Editing a nanobody against a DUF2007 domain-containing protein

The starting design is a nanobody (VHH) that sits against helices and nearby loops of a DUF2007 domain-containing protein from Pseudomonadota. Every structure and outcome here is a computer prediction, with no experimental test behind it.

Target sequence: MRVVLTSNNLVQLSFLTALLADAGIEAIVLDTHTSIAEGSAGAIPRRLMVESDDFDRACAVLRDAGEL

Starting nanobody: QVQLQESGGGLVQPGGSLRLSCAASGGTLSDGNTSWVRQAPGEGREWVSSILRSGDRTFYADSVKGRFTIARDNVKNTLYLLMDSLKSDDTAVYYCAKGERVGGEASEMHWGQGTQVTVSS

The two are predicted to dock like this:
């Protein structure tokens, strides 16, 4: 799995997951493993990840949609 | 600067239908990706649907797929959300949003003030 994008915006991540799925690319969203010491909860990034074989195609799909 | 105004919300029974409108002024909707986003009481914002600036691709959250339809009228500079088969879980304030990227930086995004949709028997 390779990271295509990091974001703390769940709306964006939901859209990008649907955009990739429409192109036949499965993506998953993983949190960083931040401890419960939550001083910066709003700055906790998520990682949008795809299979390594899909990475170049995923980036192309996102760029074509104006999202990357 | 672009201003977005949503309308068409209201009270509807389960199984009912509504059409939301988002009129844009001071800017053009078709020069960016546009979206519907909703927020239920006590919850975070949830992405609902988007249409690309080209207008040729539309996308939906799984929770609304098959029931909602996004459309954009470039002549009227208006974004629509046609909602069918409404459920109580669809109760929320619905926002129209425009920007280069869905949910990008707040200074780069334009949001409407929202329209309330309430689905209850």
């Amino acid at each position: 799995m390779r990271v295509v994008l990091t974001s703390n915006n769940l709306v964006q991540l939901s859209f990008l997951t649907a955009l990739l799925a429409d192109a036949g690319i499965e993506a998953i969203v993983l949190d960083t493993h931040t401890s419960i010491a939550e001083g910066s909860a709003g700055a906790i990034p998520r990682r949008l990840m795809v299979e390594s074989d899909d990475f170049d195609r995923a980036c192309a799909v996102l760029r074509d949609a104006g999202e990357l | 600067q672009v201003q977005l105004q949503e309308s068409g919300g209201g009270l509807v029974q389960p199984g009912g239908s509504l059409r939301l409108s988002c009129a844009a002024s001071g800017g053009t909707l078709s020069d960016g990706n546009t979206s519907w986003v909703r927020q239920a009481p006590g919850e975070g914002r949830e992405w609902v649907s988007s249409i690309l600036r080209s207008g040729d691709r539309t996308f939906y959250a799984d929770s609304v797929k098959g029931r909602f339809t996004i459309a954009r009228d470039n002549v009227k500079n208006t974004l629509y959300l046609l909602m069918d088969s409404l459920k109580s879980d669809d109760t929320a304030v619905y926002y129209c949003a425009k920007g280069e990227r869905v949910g990008g930086e707040a200074s780069e995004m334009h949001w409407g003030q929202g329209t309330q949709v309430t689905v209850s028997s």

Numbering is sequential along each chain, rather than following an antibody scheme. Target Phe15 lies at the center of the interface, surrounded by binder Trp47, Ser50, Phe59 and Val102. In the binder's framework, Val37 and Trp47 cover target Val11. In its binding loops, Asn33 of CDR1 hydrogen-bonds to target Glu67 and the backbone of target Ala65, Arg57 of CDR2 forms a salt bridge with target Asp22, and the CDR3 backbone hydrogen-bonds to target Asn9 and Glu67. Each candidate edits the best nanobody so far, called the parent, and is compared with it.

What does p.Asn33Met/p.Ser50Tyr, in CDR1 and CDR2, do to the starting design?

Prediction: Computed binding goes down sharply. Methionine lacks the amide with which binder Asn33 bonds to target Ala65 and Glu67, and tyrosine adds a large ring beside target Phe15. No reliable pose emerges, and either edit could be responsible.

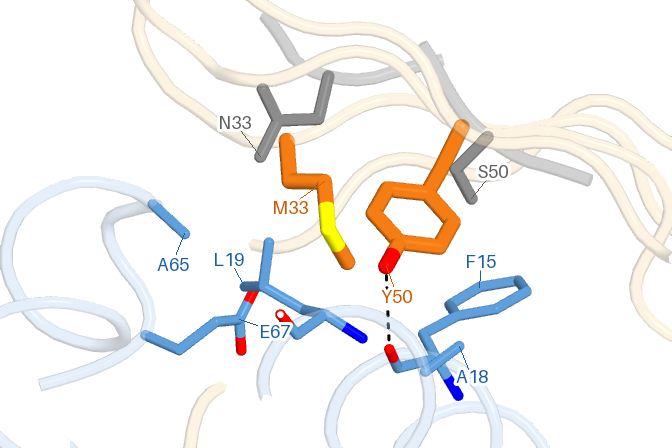
Binder edits p.Asn33Met/p.Ser50Tyr, with old side chains gray, new ones orange, and target Phe15, Ala18, Leu19, Ala65 and Glu67 blue. Only one of the repeated predictions is pictured each time, with dashes for its possible hydrogen bonds; the text follows the consensus of the predictions, so the two can differ.

How does p.Ser50Trp fare by itself?

Prediction: Computed binding goes down. The binder's small serine rests against target Phe15, whereas the tryptophan version cannot be placed with confidence. There may be too little room for an indole ring.

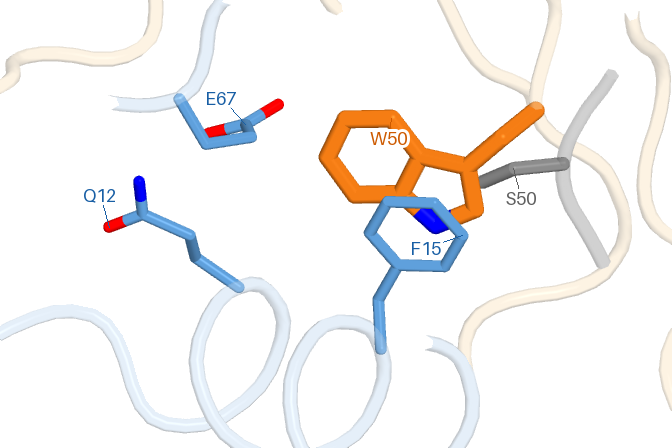
Binder p.Ser50Trp with target Gln12, Phe15 and Glu67.

What follows from p.Arg53Val/p.Val102Asp, in CDR2 and CDR3?

Prediction: The pair sends computed binding down. Binder Arg53 only grazes target residues 64 to 66, while binder Val102 lies against target Phe15 and bonds through its backbone to target Glu67. Neither replacement holds a contact. The pose shifts, bringing binder Leu52 onto target Phe15 and taking binder Arg101 off target Glu67. A carboxylate plausibly suits this aromatic and acidic neighborhood poorly, but the two edits cannot be separated.

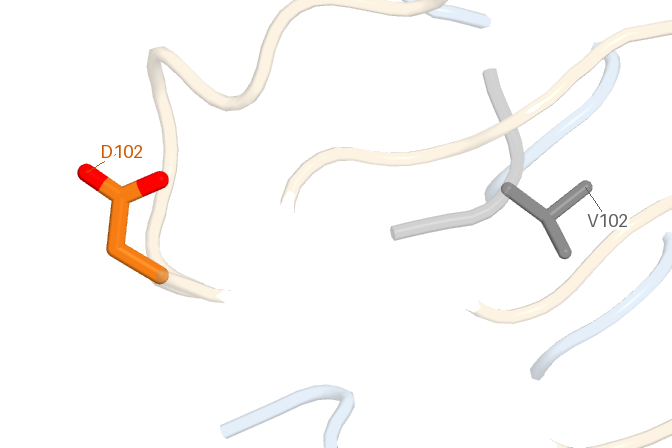
Binder p.Val102Asp, with the old binder overlaid on the new pose and no target residue near enough to draw.

What is the effect of p.Ala106Pro in CDR3?

Prediction: Computed binding goes up, and this candidate becomes the parent. Alanine has no lasting contact, and proline just brushes target Gln12, while binder Val102 loses its contacts with target Phe15 and Glu67. The contacts do not explain the gain. Proline restricts the backbone, so it may steady the loop.

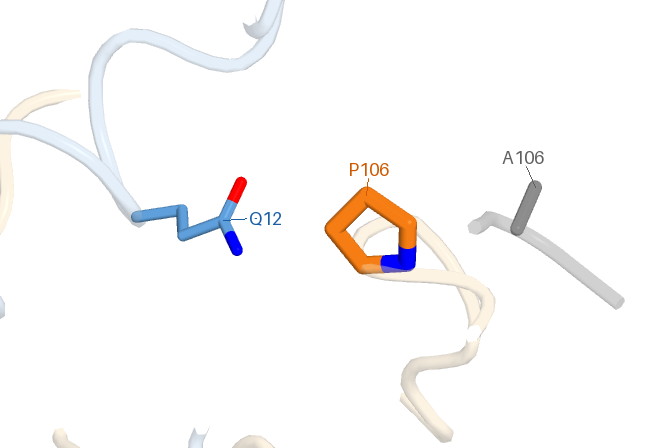
Binder p.Ala106Pro with target Gln12, the old binder overlaid on the new pose.

With Pro106 in place, what does p.Phe59Val in CDR2 do?

Prediction: It moves computed binding up, and the edit is carried forward. Phenylalanine touches target Phe15, Leu19 and Asp22; valine touches target Phe15, Ala18 and Leu19, a wholly nonpolar patch. In the shifted pose, binder Leu52 and Val102 reach target Phe15, and binder Lys65 replaces Arg57 in the salt bridge to target Asp22. The smaller side chain may let this parent settle more comfortably against the helix.

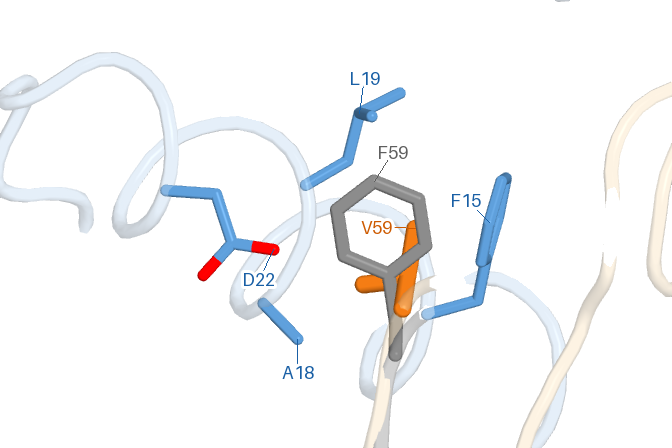
Binder p.Phe59Val with target Phe15, Ala18, Leu19 and Asp22.

How does the parent respond to p.Gly103Leu in CDR3?

Prediction: Computed binding goes down steeply. Leucine gains contact with target Val11 and Gln12, but the glycine's backbone hydrogen bond to target Asn9 disappears. That bond may depend on a loop shape that glycine adopts more easily.

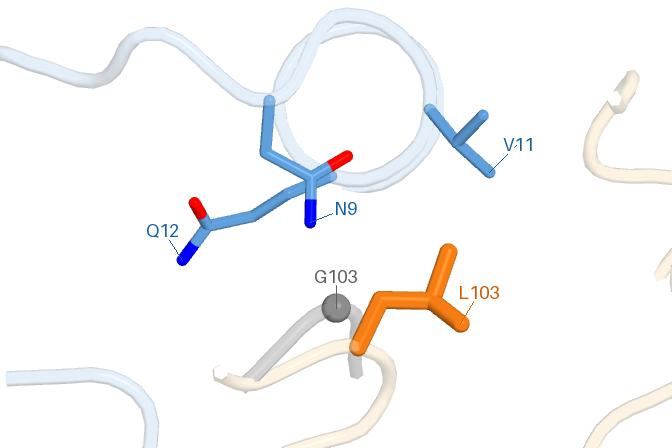
Binder p.Gly103Leu with target Asn9, Val11 and Gln12.

What about p.Gly103Asp?

Prediction: Here too computed binding goes down, though less severely. Aspartate loses the bond to target Asn9 and finds no regular partner. Binder Lys65, Arg101 and Val102 also let go of target Asp22, Glu67 and Phe15, respectively. Losses with both a nonpolar and a charged replacement suggest that glycine's size or flexibility matters.

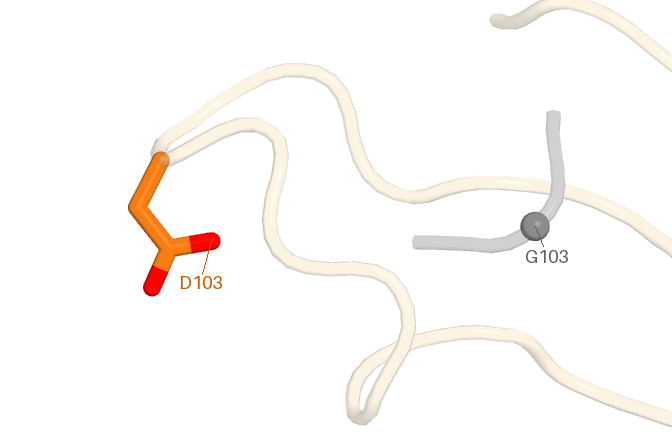
Binder p.Gly103Asp, with the old binder overlaid on the new pose and no target residue within drawing range.

What happens with p.Arg53Tyr/p.Met109Trp, in CDR2 and CDR3?

Prediction: Computed binding goes up, and both edits join the parent. Where arginine skims target Ala65 and Gly66, tyrosine rests on Ala65 and hydrogen-bonds to the backbone of target Asp64. Where methionine makes no consistent contact, tryptophan covers target Val11 and Gln12. Binder Asn33 now meets target Phe15, although binder Val59 and Val102 leave it and binder Arg101 leaves target Glu67. Both rings plausibly add useful buried surface, but their shares are unknown.

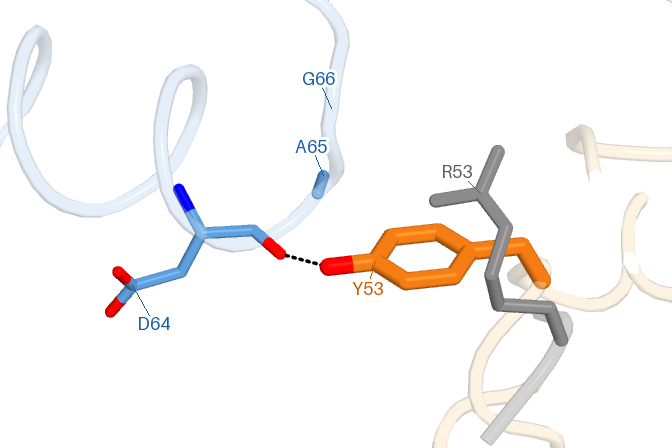
Binder p.Arg53Tyr with target Asp64, Ala65 and Gly66.

What does p.Ser50Lys do to this parent?

Prediction: Computed binding goes down by a wide margin. The serine's contact with target Phe15 gives way to an uncertain pose. A long, charged side chain is probably hard to bury at this nonpolar center.

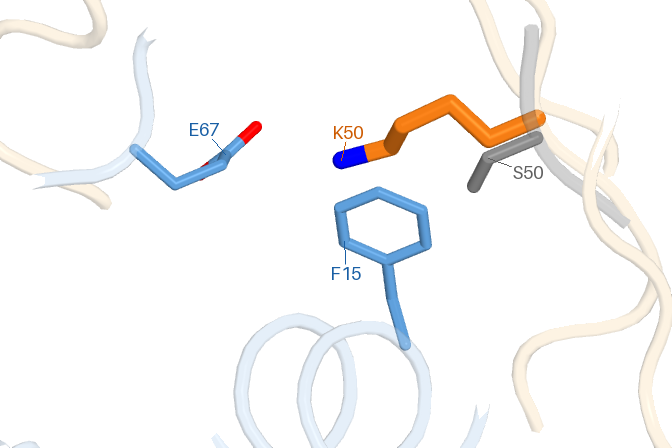
Binder p.Ser50Lys with target Phe15 and Glu67.

How does p.Asn33Met/p.Val59Arg compare with the parent?

Prediction: It takes computed binding far down. The edits remove the amide that bonds to target Ala65 and Glu67 and put a charge where valine meets target Ala18 and Leu19. Either could be costly, and there is no dependable pose to inspect.

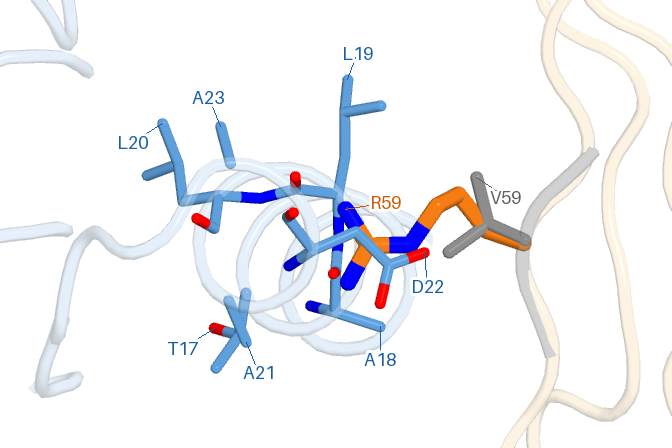
Binder p.Val59Arg, overlaid on the earlier design's pose, with target residues Thr17 through Ala23.

What comes of p.Gly32Ser/p.Val59Phe, in CDR1 and CDR2?

Prediction: Computed binding holds about level, and the parent stays. Binder position 32 has no persistent contact either way. The restored phenylalanine touches target Phe15, Leu19 and Asp22, and binder Arg57 regains its salt bridge. Binder Trp109 reaches target Asn9, while binder Asn33 leaves target Phe15. Valine's earlier advantage may depend on its surroundings, or the serine may offset its loss.

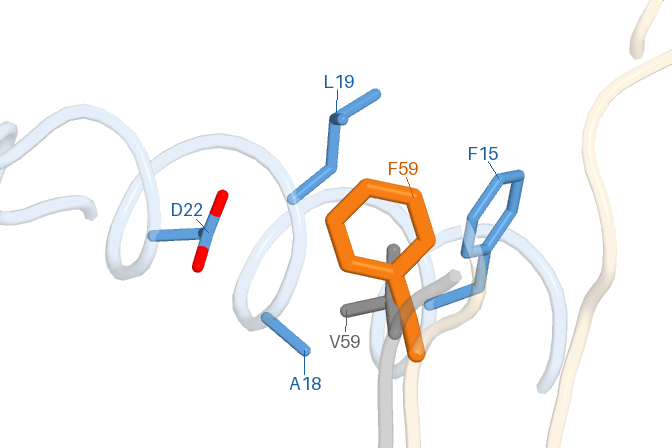
Binder p.Val59Phe with target Phe15, Ala18, Leu19 and Asp22.

What is the result of p.Asn33Tyr/p.Val59Asn?

Prediction: Computed binding goes down heavily. A bulky ring replaces the amide beside target Phe15, Ala65 and Glu67, and a polar group replaces valine beside target Ala18 and Leu19. Both look like mismatches, but the pose is too uncertain to say which matters.

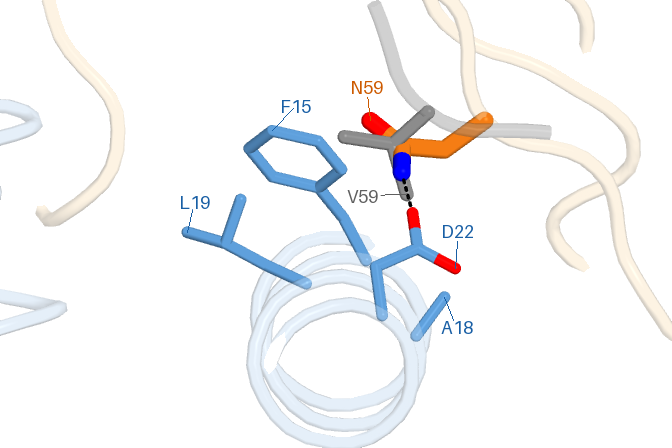
Binder p.Val59Asn with target Phe15, Ala18, Leu19 and Asp22.

Where does p.Asn33Arg/p.Ser50Asn lead?

Prediction: Again computed binding goes down sharply. Both parent residues touch target Phe15, and both replacements are larger. Crowding, or loss of the bonds to target Ala65 and Glu67, could explain why no trustworthy pose appears.

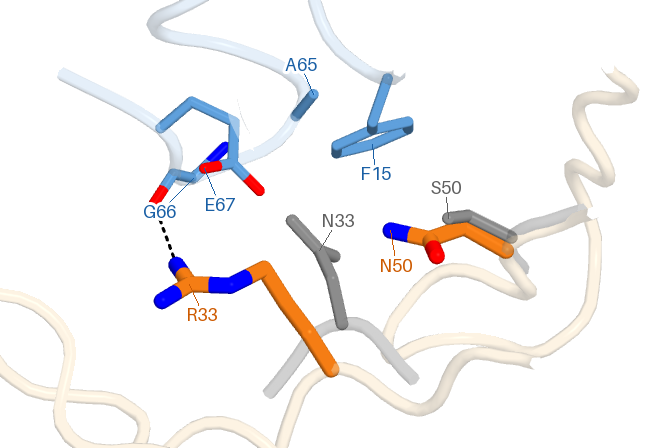
Binder p.Asn33Arg/p.Ser50Asn with target Phe15, Ala65, Gly66 and Glu67.

What does p.Asn33Tyr do alone?

Prediction: This single edit drives computed binding far down. The nanobody's placement becomes uncertain even with its Ser50 and Val59 intact. Tyrosine can form hydrogen bonds, but probably cannot match the short amide's fit among target Phe15, Ala65 and Glu67.

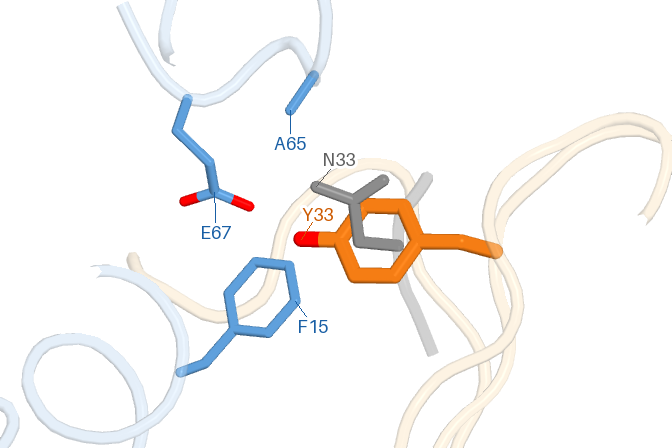
Binder p.Asn33Tyr with target Phe15, Ala65 and Glu67.

What if p.Tyr53Arg/p.Val59Phe restores two starting residues?

Prediction: Computed binding goes down. Arginine bonds to the backbone of target Ala65, replacing tyrosine's packing there and its bond to target Asp64. Phenylalanine again meets target Phe15, Leu19 and Asp22, and the salt bridge from binder Arg57 returns, but binder Asn33 and Leu52 leave target Phe15. Since p.Gly32Ser/p.Val59Phe is roughly neutral, losing Tyr53 is the likelier cause, though no candidate isolates it.

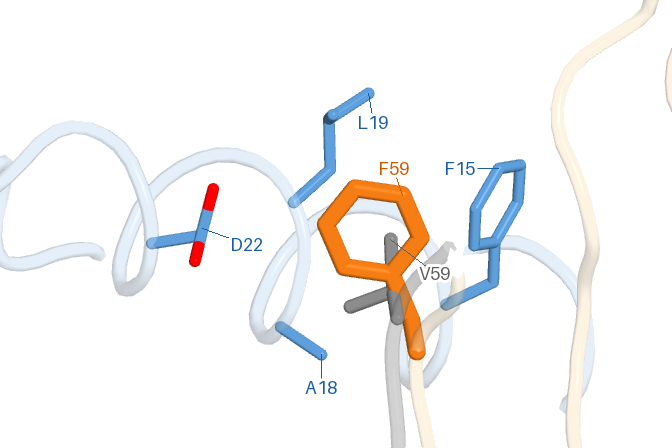
Binder p.Val59Phe beside target Phe15, Ala18, Leu19 and Asp22.

How does p.Ser50Leu fare?

Prediction: Computed binding goes down a long way. Leucine touches target Phe15 as serine does, but its neighbors rearrange. Binder Asn33 and Leu52 lose target Phe15, and binder Trp109 trades target Val11 for Phe15. New contacts from binder Leu52 to target Leu19 and binder Val59 to target Asp22 evidently do not compensate. Even nonpolar bulk seems to disturb the fit here.

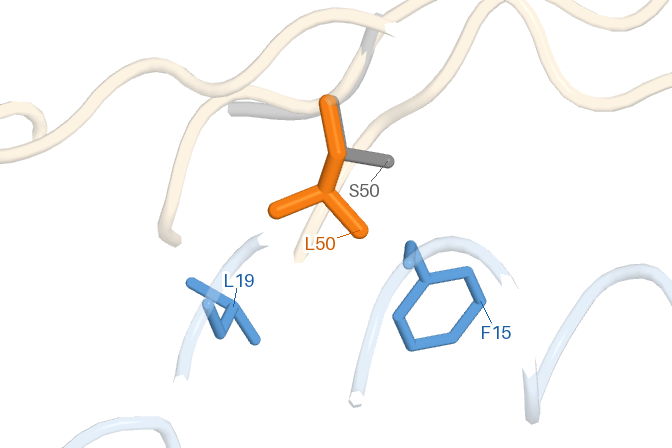
Binder p.Ser50Leu with target Phe15 and Leu19.

The best design overall carries p.Arg53Tyr/p.Phe59Val/p.Ala106Pro/p.Met109Trp. Its computed binding is far above that of the start, and its interface is predicted with confidence.

Final nanobody: QVQLQESGGGLVQPGGSLRLSCAASGGTLSDGNTSWVRQAPGEGREWVSSILYSGDRTVYADSVKGRFTIARDNVKNTLYLLMDSLKSDDTAVYYCAKGERVGGEPSEWHWGQGTQVTVSS

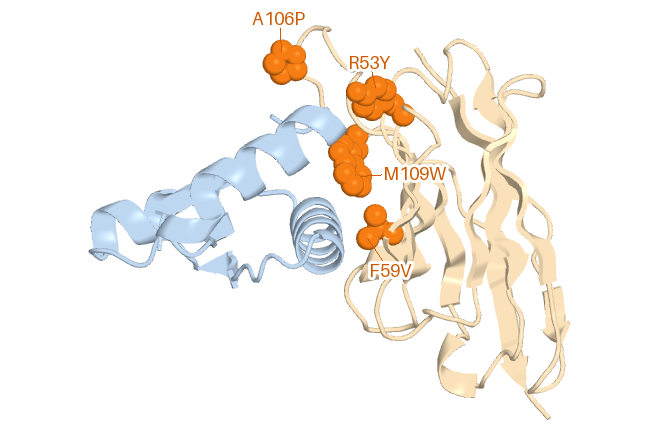
The whole final complex, with the target pale blue, the binder pale orange and side chains that differ from the start as orange spheres.

The predictions favor a binder that covers the target's nonpolar helical face of Val11, Phe15, Ala18 and Leu19. Binder Val37, Trp47, Trp109 and Trp111 gather around target Val11, while binder Asn33, Trp47, Ser50 and Leu52 enclose target Phe15. A nonpolar side chain at binder position 59 suits target Ala18 and Leu19, with valine ahead of phenylalanine in the one direct comparison.

Around target Asp64, Ala65 and Glu67, the predictions favor hydrogen bonds from a short amide at binder position 33 and a tyrosine at 53, whose gain comes jointly with Trp109. In CDR3 they favor proline at 106 and glycine at 103, possibly for loop shape, since neither is among the final design's main contacts. They disfavor every tested replacement of binder Ser50, whether aromatic, aliphatic, polar or charged, and every candidate that gives up Asn33 or Gly103. Polar or charged residues at binder positions 59 and 102 also look risky, though that evidence comes only from paired edits.